# Mutating a minibinder against an EthD domain-containing protein

The target, an EthD domain-containing protein from Pseudomonadota: MAFKSIALLKKKPGLTRQQFIDYYENNHAPLIVRLTPGIKAYHRNFIDWNGAFEAADGSETNFDCVTEVWFEDRAAYDKAMAVLTSPDVAQAIADDEENVFDRSKTRMFVVDETKSPIG

The starting design, a 90-residue minibinder: MNFAPYSFLGFAIIQLLERMRERGSYDERVRERKDALRRGEVTPEQMKEVLRIILADLDAHPDEEDPEARRIMVENLRALLDLIEREQQQ

Backbone model:
Amino acid sequence: MAFKSIALLKKKPGLTRQQFIDYYENNHAPLIVRLTPGIKAYHRNFIDWNGAFEAADGSETNFDCVTEVWFEDRAAYDKAMAVLTSPDVAQAIADDEENVFDRSKTRMFVVDETKSPIG
Amino acid sequence: MNFAPYSFLGFAIIQLLERMRERGSYDERVRERKDALRRGEVTPEQMKEVLRIILADLDAHPDEEDPEARRIMVENLRALLDLIEREQQQ
Repeated sequence: MAFKSIALLKKKPGLTRQQFIDYYENNHAPLIVRLTPGIKAYHRNFIDWNGAFEAADGSETNFDCVTEVWFEDRAAYDKAMAVLTSPDVAQAIADDEENVFDRSKTRMFVVDETKSPIG
Repeated sequence: MNFAPYSFLGFAIIQLLERMRERGSYDERVRERKDALRRGEVTPEQMKEVLRIILADLDAHPDEEDPEARRIMVENLRALLDLIEREQQQ
């Protein structure tokens, strides 16, 4: 069974949606792929707010992208986390996050992914 | 260096603390530090404490990790600890 994590990323204040997409796709995502071993799949889902439900209580949504990362298994994920504790790797990623995200709004978590049988 | 837990580094450290919970190596001190990391509210001194706690746990449980991942993790966590200490002396 694949091991999956999700990140909720808020675009950096001052960026347009297209500037956010362009930077993430052309700079940040390639950097993550270069530095993180064992990525099985890596998807960014840039939210189109033009039809989304809003919170009934008026609260704001504090992200603009839902990012999904898959690893083959727990062991592959653990190795990736080990690499991410490298000071040089951590610094490179942190510097790049400052260019594209409001880091005070980032959420990251592991999920138990389940799927309905279709067909 | 930015040690805010809302980066990949912070997330990685939280996952290591979660592994300690799974092993039963979890106490009130560890819980408090994990919660602070989740809120982005750790000082460099608190981060050093967290790194030392994780290193001690890895040393106490040498067979519970993939050997290569464990070796990389120990090396990197010690490098982080040394880096924080050097920055505090400047």

The site centres on a mostly helical stretch of the target, from Arg74 to Ala94, and extends to Met108 and Phe109 on a strand. The binder meets it with helices 1 and 4 and nearby loops. All structures and binding effects here are computed, not measured. Each step mutates the running best, initially the starting design, and is compared with it.

## Step 1: Phe11His + Glu68Arg + Asn76Asp

With these mutations, the binder's predicted hold on the target loosens greatly, and they are dropped. No reliable bound arrangement emerges, so only the old contacts offer clues.

Phe11 lies against the target's Met81, Met108 and Phe109, a nonpolar patch probably ill suited to histidine. Glu68 forms a salt bridge with the target's Lys79, which arginine would repel, while Asn76 hydrogen-bonds to the target's Thr85 and Ala82 backbone. Any of the changes could be responsible.

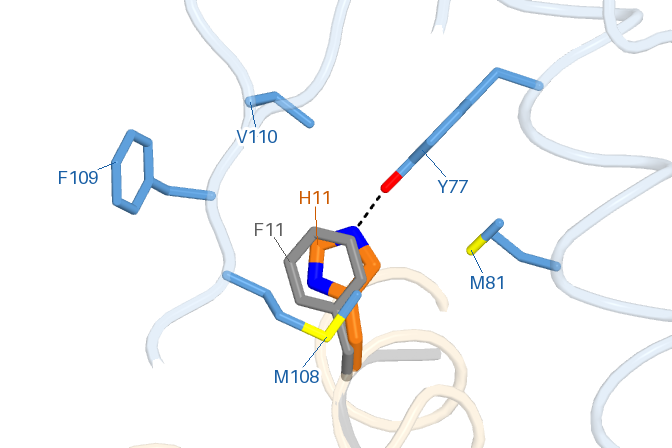
Phe11His near the target's Met81, Met108 and Phe109, with the old side chain gray, the new one orange and target residues blue. Here and below, any dashes link polar atoms that lie close in one sampled model; the discussion ignores those that don't recur across predictions.

## Step 2: Val42Ile

Val42Ile is classified as affinity-neutral in the prediction and is not kept. Neither side chain at this loop position makes lasting contact with the target, which probably explains the indifference, although the binder's Tyr6 does lose touch with the target's Ser104.

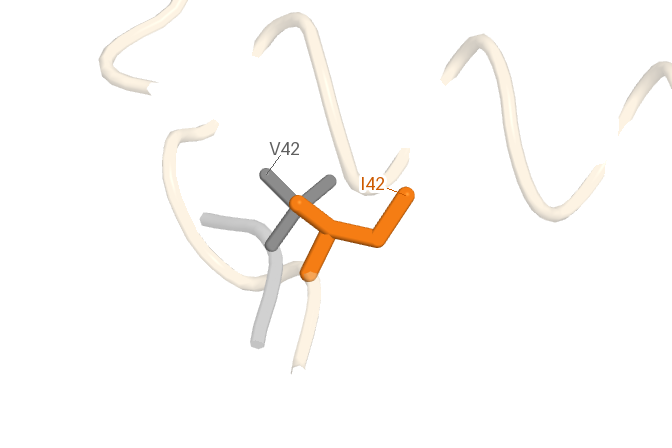
Val42Ile, with no target residue close enough to be drawn.

## Step 3: Met73Ala

With Met73Ala, the binder is predicted to rank far above the running best, and takes its place.

Met73, on helix 4, rests against the target's Ala82, whereas alanine only grazes Ala82 and Thr85. Elsewhere, the binder's Gln15 gains a hydrogen bond to the target's Tyr77, Ile72 reaches Val83, and Glu68 settles against Lys79, though Asn76 loses its hydrogen bond to Thr85. Removing bulk plausibly lets both helices seat better.

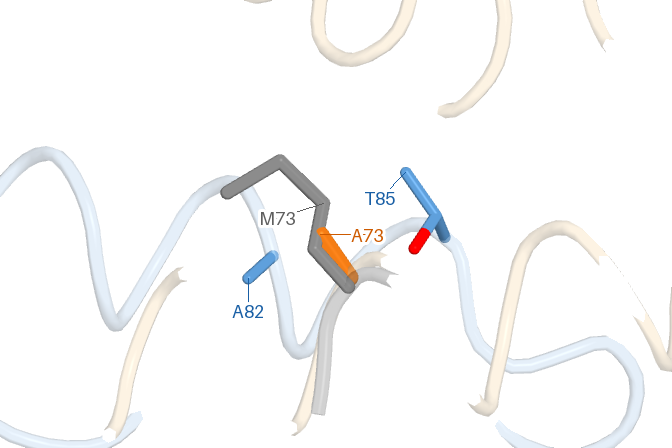
Met73Ala beside the target's Ala82 and Thr85.

## Step 4: Leu9Phe

If Leu9Phe is applied, predicted binding goes down, so leucine stays. On helix 1, Leu9 touches the target's Thr85 and Ala90, while phenylalanine meets only Ala90. Both side chains are hydrophobic, so the larger, flatter ring may simply be the wrong shape.

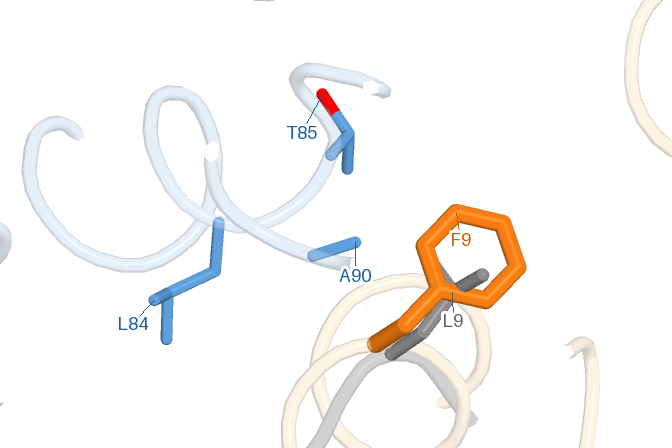
Leu9Phe near the target's Leu84, Thr85 and Ala90.

## Step 5: Ser7Gly

With Ser7Gly, the modelled hold is essentially unchanged, and the running best stands.

Ser7, early in helix 1, contacts the target's Thr106; glycine merely brushes Glu97, Thr106 and Met108. The binder's Tyr6 and Phe8 gain backbone hydrogen bonds to the target's Arg103 and Glu97 respectively, while Leu9 slips off Thr85. Gains and losses may cancel.

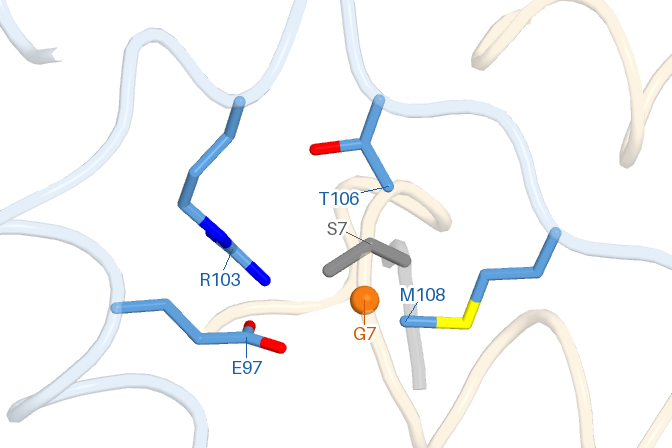
Ser7Gly among the target's Glu97, Arg103, Thr106 and Met108.

## Step 6: Arg19Asn + Leu77Arg + Leu80Met

This combination is computed to be strongly affinity-reducing and is discarded. It yields no trustworthy complex.

In the running best, Arg19 on helix 1 pairs with the target's Asp78, which neutral asparagine cannot do ionically. On helix 4, Leu77 and Leu80 cover the target's Thr85, with Leu80 also reaching Pro87. Arginine at 77 may put a charge into close packing, but the individual effects cannot be separated.

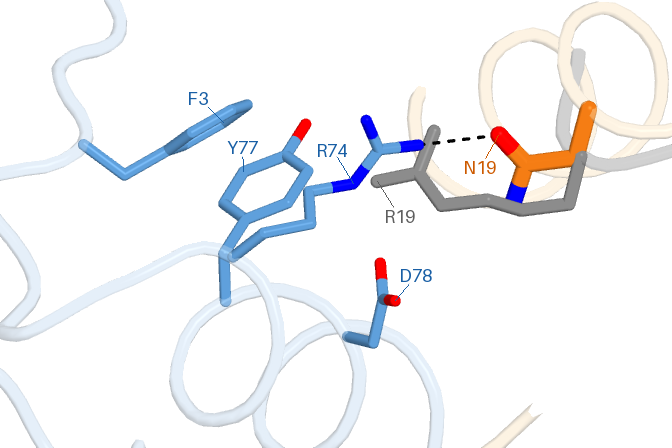
Arg19Asn near the target's Arg74, Tyr77 and Asp78.

## Step 7: Ser7Pro

With Ser7Pro, the binder likely ranks above the running best in predicted binding, and the mutation is carried forward.

Proline keeps serine's contact with the target's Thr106 and adds Arg103, while the binder's Tyr6 gains a hydrogen bond to the target's Gln91. Proline is often comfortable in a helix's first turn. Its ring may supply surface and rigidity that both serine and glycine lack.

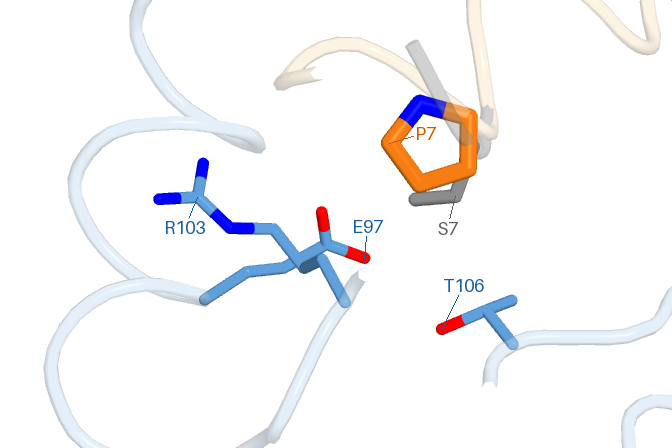
Ser7Pro beside the target's Glu97, Arg103 and Thr106.

## Step 8: Leu9His + Phe11Tyr + Glu68Tyr

If these mutations are applied, binding is expected to fall sharply, and they are set aside. The binder finds no dependable placement.

Histidine brings polarity to Leu9's spot between the target's Thr85 and Ala90, and tyrosine adds a hydroxyl where Phe11 meets the nonpolar patch. Glu68Tyr removes the charge that pairs with the target's Lys79. Each is a plausible cost, and none is isolated.

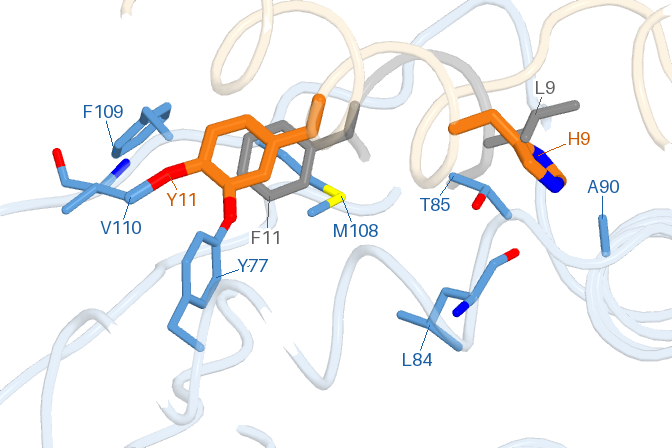
Leu9His and Phe11Tyr near the target's Thr85, Ala90, Met108 and Phe109.

## Step 9: Tyr6Phe + Val42Ile + Ala79Lys

With this set, the predicted hold tightens, giving a new running best.

Phe6, in the loop before helix 1, keeps tyrosine's contacts with the target's Ala90, Gln91 and Ala94 but loses the hydrogen bond to Gln91. The binder's Lys79 touches the target's Pro87, as alanine did, and Ile42 stays clear of the interface. Elsewhere, the binder's Arg19, Asp66 and Ala69 gain contacts with the target's Arg74, Ala75 and Asp78 respectively.

Val42Ile was neutral alone, which points tentatively to the other mutations, but neither can be credited individually.

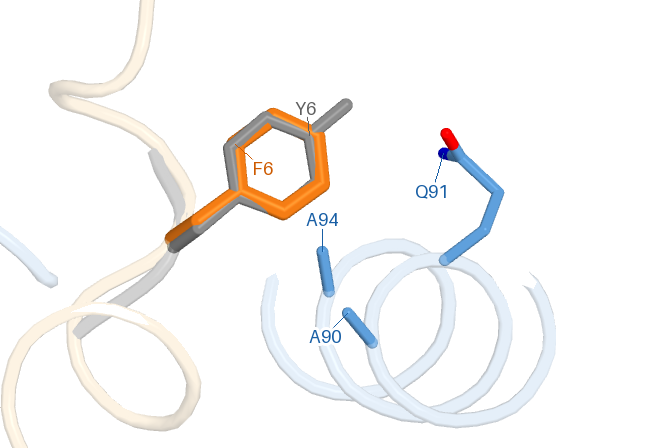
Tyr6Phe against the target's Ala90, Gln91 and Ala94.

## Step 10: Leu9Phe

On this background, Leu9Phe is predicted to be strongly affinity-reducing and is not kept. The ring now touches the target's Thr85 and Ala90, just as leucine does, so the contacts do not explain the drop. Together with step 4, this suggests that how the side chain fits matters more than which residues it reaches.

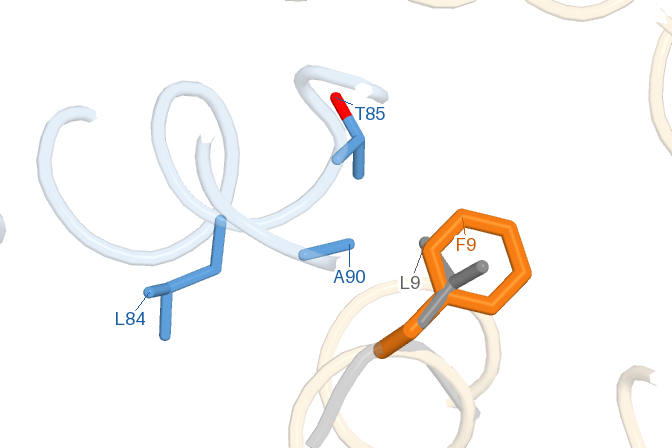
Leu9Phe beside the target's Leu84, Thr85 and Ala90.

## Step 11: Arg19Ala

With Arg19Ala, the binder is expected to rank below the running best, so arginine remains.

Arg19 lies along the target's Arg74 and Asp78 and forms a salt bridge with Asp78. Alanine loses the bridge and hardly reaches Arg74. The binder's Asp66 and Ala69 also come away from the target's Ala75 and Asp78, although Ala12 gains Met81. Arginine's reach and charge pairing apparently outweigh any repulsion from Arg74.

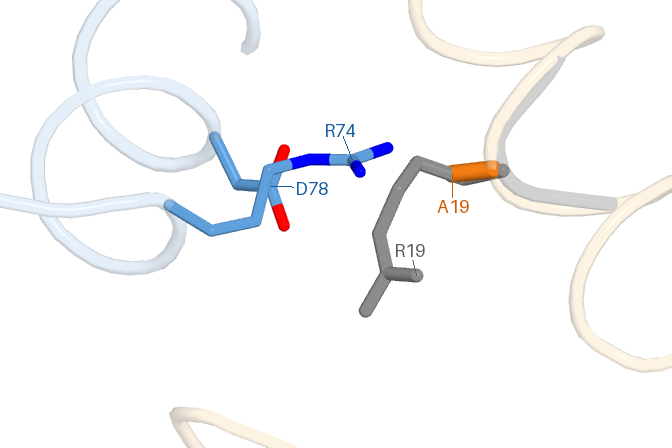
Arg19Ala facing the target's Arg74 and Asp78.

## Step 12: Leu16Asn + Asp66Tyr + Ala69Glu

If this trio is applied, computed binding drops steeply, and the running best stands.

Asn16, like leucine, only skims the target's Thr85, and Tyr66 keeps aspartate's contact with Ala75. Glu69 retains alanine's contact with the target's Lys79 but loses Asp78, perhaps through charge repulsion. The binder's Phe6 and Ala12 also lose the target's Gln91 and Leu84. A polar residue at 16 might unsettle the binder's own core, but the cause remains unresolved.

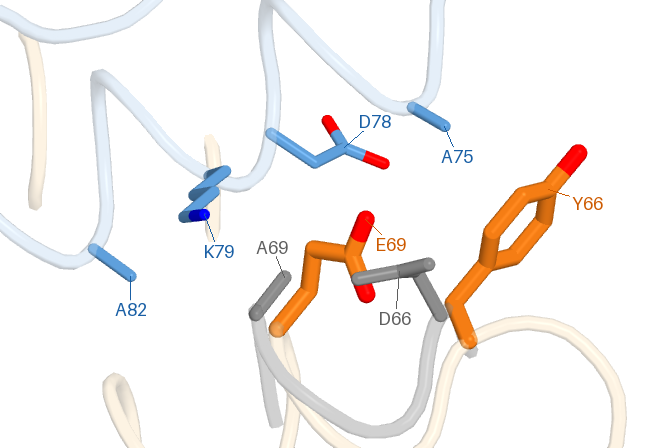
Asp66Tyr and Ala69Glu near the target's Ala75, Asp78, Lys79 and Ala82.

## Step 13: Phe11Glu + Glu68Val + Ile72Thr

With these mutations, the modelled hold loosens greatly, and none is kept.

Glu11 retains only the target's Met108, giving up Met81 and Phe109. On helix 4, Val68 and Thr72 both lose the target's Lys79, though Thr72 still meets Ala82 and Val83. Gln15's hydrogen bond to the target's Tyr77 also disappears. A charge on the nonpolar patch is a likely cost, confounded by the thinner packing along helix 4.

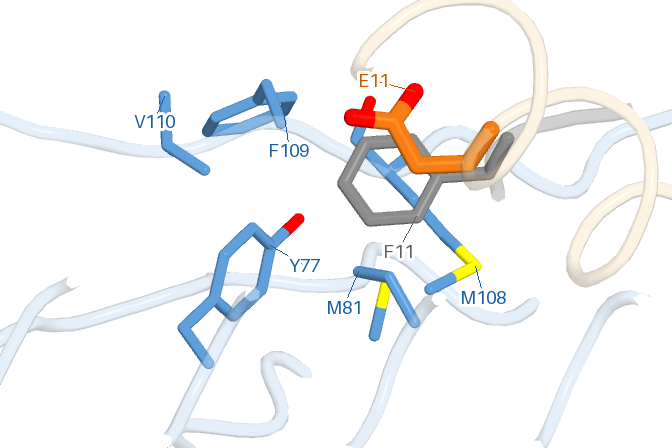
Phe11Glu near the target's Met81, Met108 and Phe109.

## Step 14: Glu22Met

Glu22Met is classified as affinity-neutral by prediction and is not adopted. Glu22, on helix 1, forms a salt bridge with the target's Arg74, whereas methionine simply lies against that residue. Packing along arginine's long side chain seems to compensate for the lost charge pair.

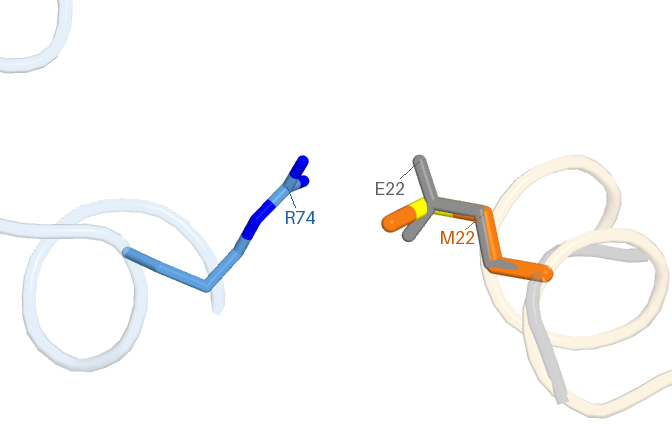
Glu22Met beside the target's Arg74.

## Step 15: Lys79Arg

With Lys79Arg, the binder's predicted rank is alongside the running best, so lysine stays. Both side chains reach from helix 4 to the target's Pro87. Being long, positive and compatible with a helix, they appear interchangeable here.

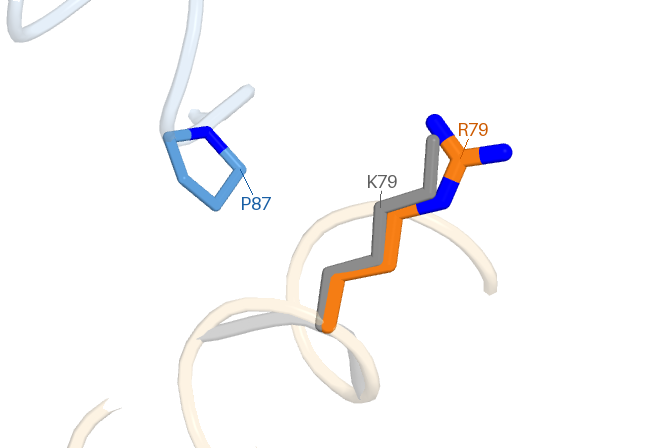
Lys79Arg beside the target's Pro87.

## Step 16: Lys79Pro

If Lys79Pro is applied, predicted binding goes far down, and the mutation is dropped.

Proline has only glancing contact with the target's Pro87. The binder's Phe8 and Asp66 lose the target's Leu84 and Ala75, while Ala12 gains Met81. Proline lacks the backbone hydrogen needed within a helix, so unlike at position 7, it probably distorts the binding surface.

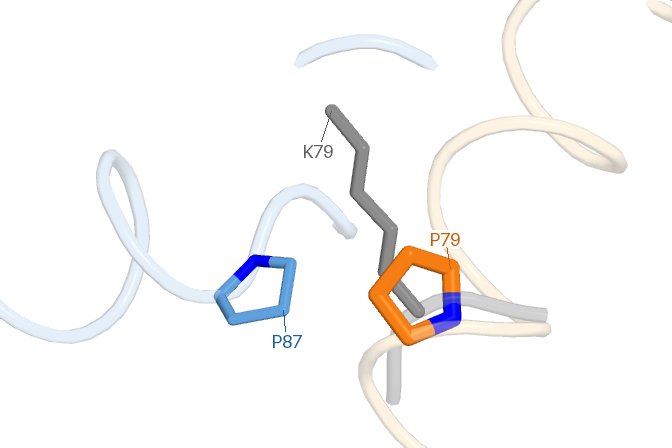
Lys79Pro beside the target's Pro87.

## The final design

The overall best comes from step 9 and carries Tyr6Phe + Ser7Pro + Val42Ile + Met73Ala + Ala79Lys. It is predicted to bind far better than the start, with a confidently modelled interface.

Its sequence: MNFAPFPFLGFAIIQLLERMRERGSYDERVRERKDALRRGEITPEQMKEVLRIILADLDAHPDEEDPEARRIAVENLRKLLDLIEREQQQ

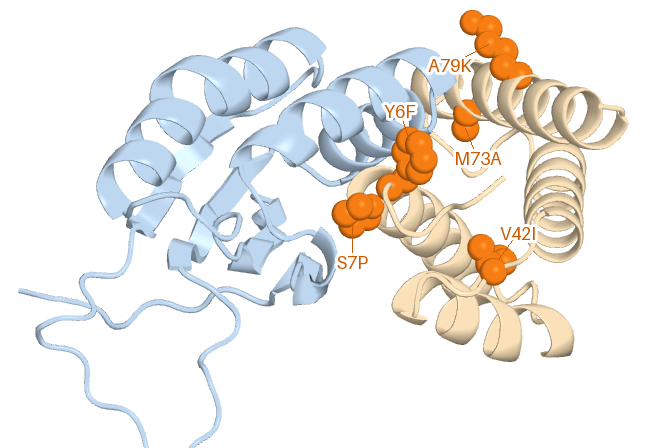
The whole final complex, with the target pale blue, the binder pale orange and side chains that differ from the start as orange spheres.

## What this target wants from a binder

The predictions favor a hydrophobic face on helix 1. Phe8, never mutated here, nestles among the target's Ile32, Leu84, Ile93 and Met108. Leu9 suits Thr85 and Ala90 better than phenylalanine does. Phe11 covers Met81, Met108 and Phe109; every replacement fared much worse, though always alongside other mutations. Proline is favored at binder position 7, and both residues tried at 6 are aromatic.

Further along, the predictions favor Arg19 opposite the target's Asp78, while Gln15 hydrogen-bonds to Tyr77. Binder position 22 accepts glutamate or methionine.

On helix 4, the clearest predicted gain comes from a small side chain at 73, facing the target's Ala82. The binder's Ile72, Asn76, Leu77 and Leu80 line the target's surface around it, and position 79 takes lysine or arginine.

The predictions argue against methionine's bulk at 73, a ring at 9, shortening Arg19 and proline at 79. More tentatively, they discourage polar or charged replacements at the hydrophobic contacts.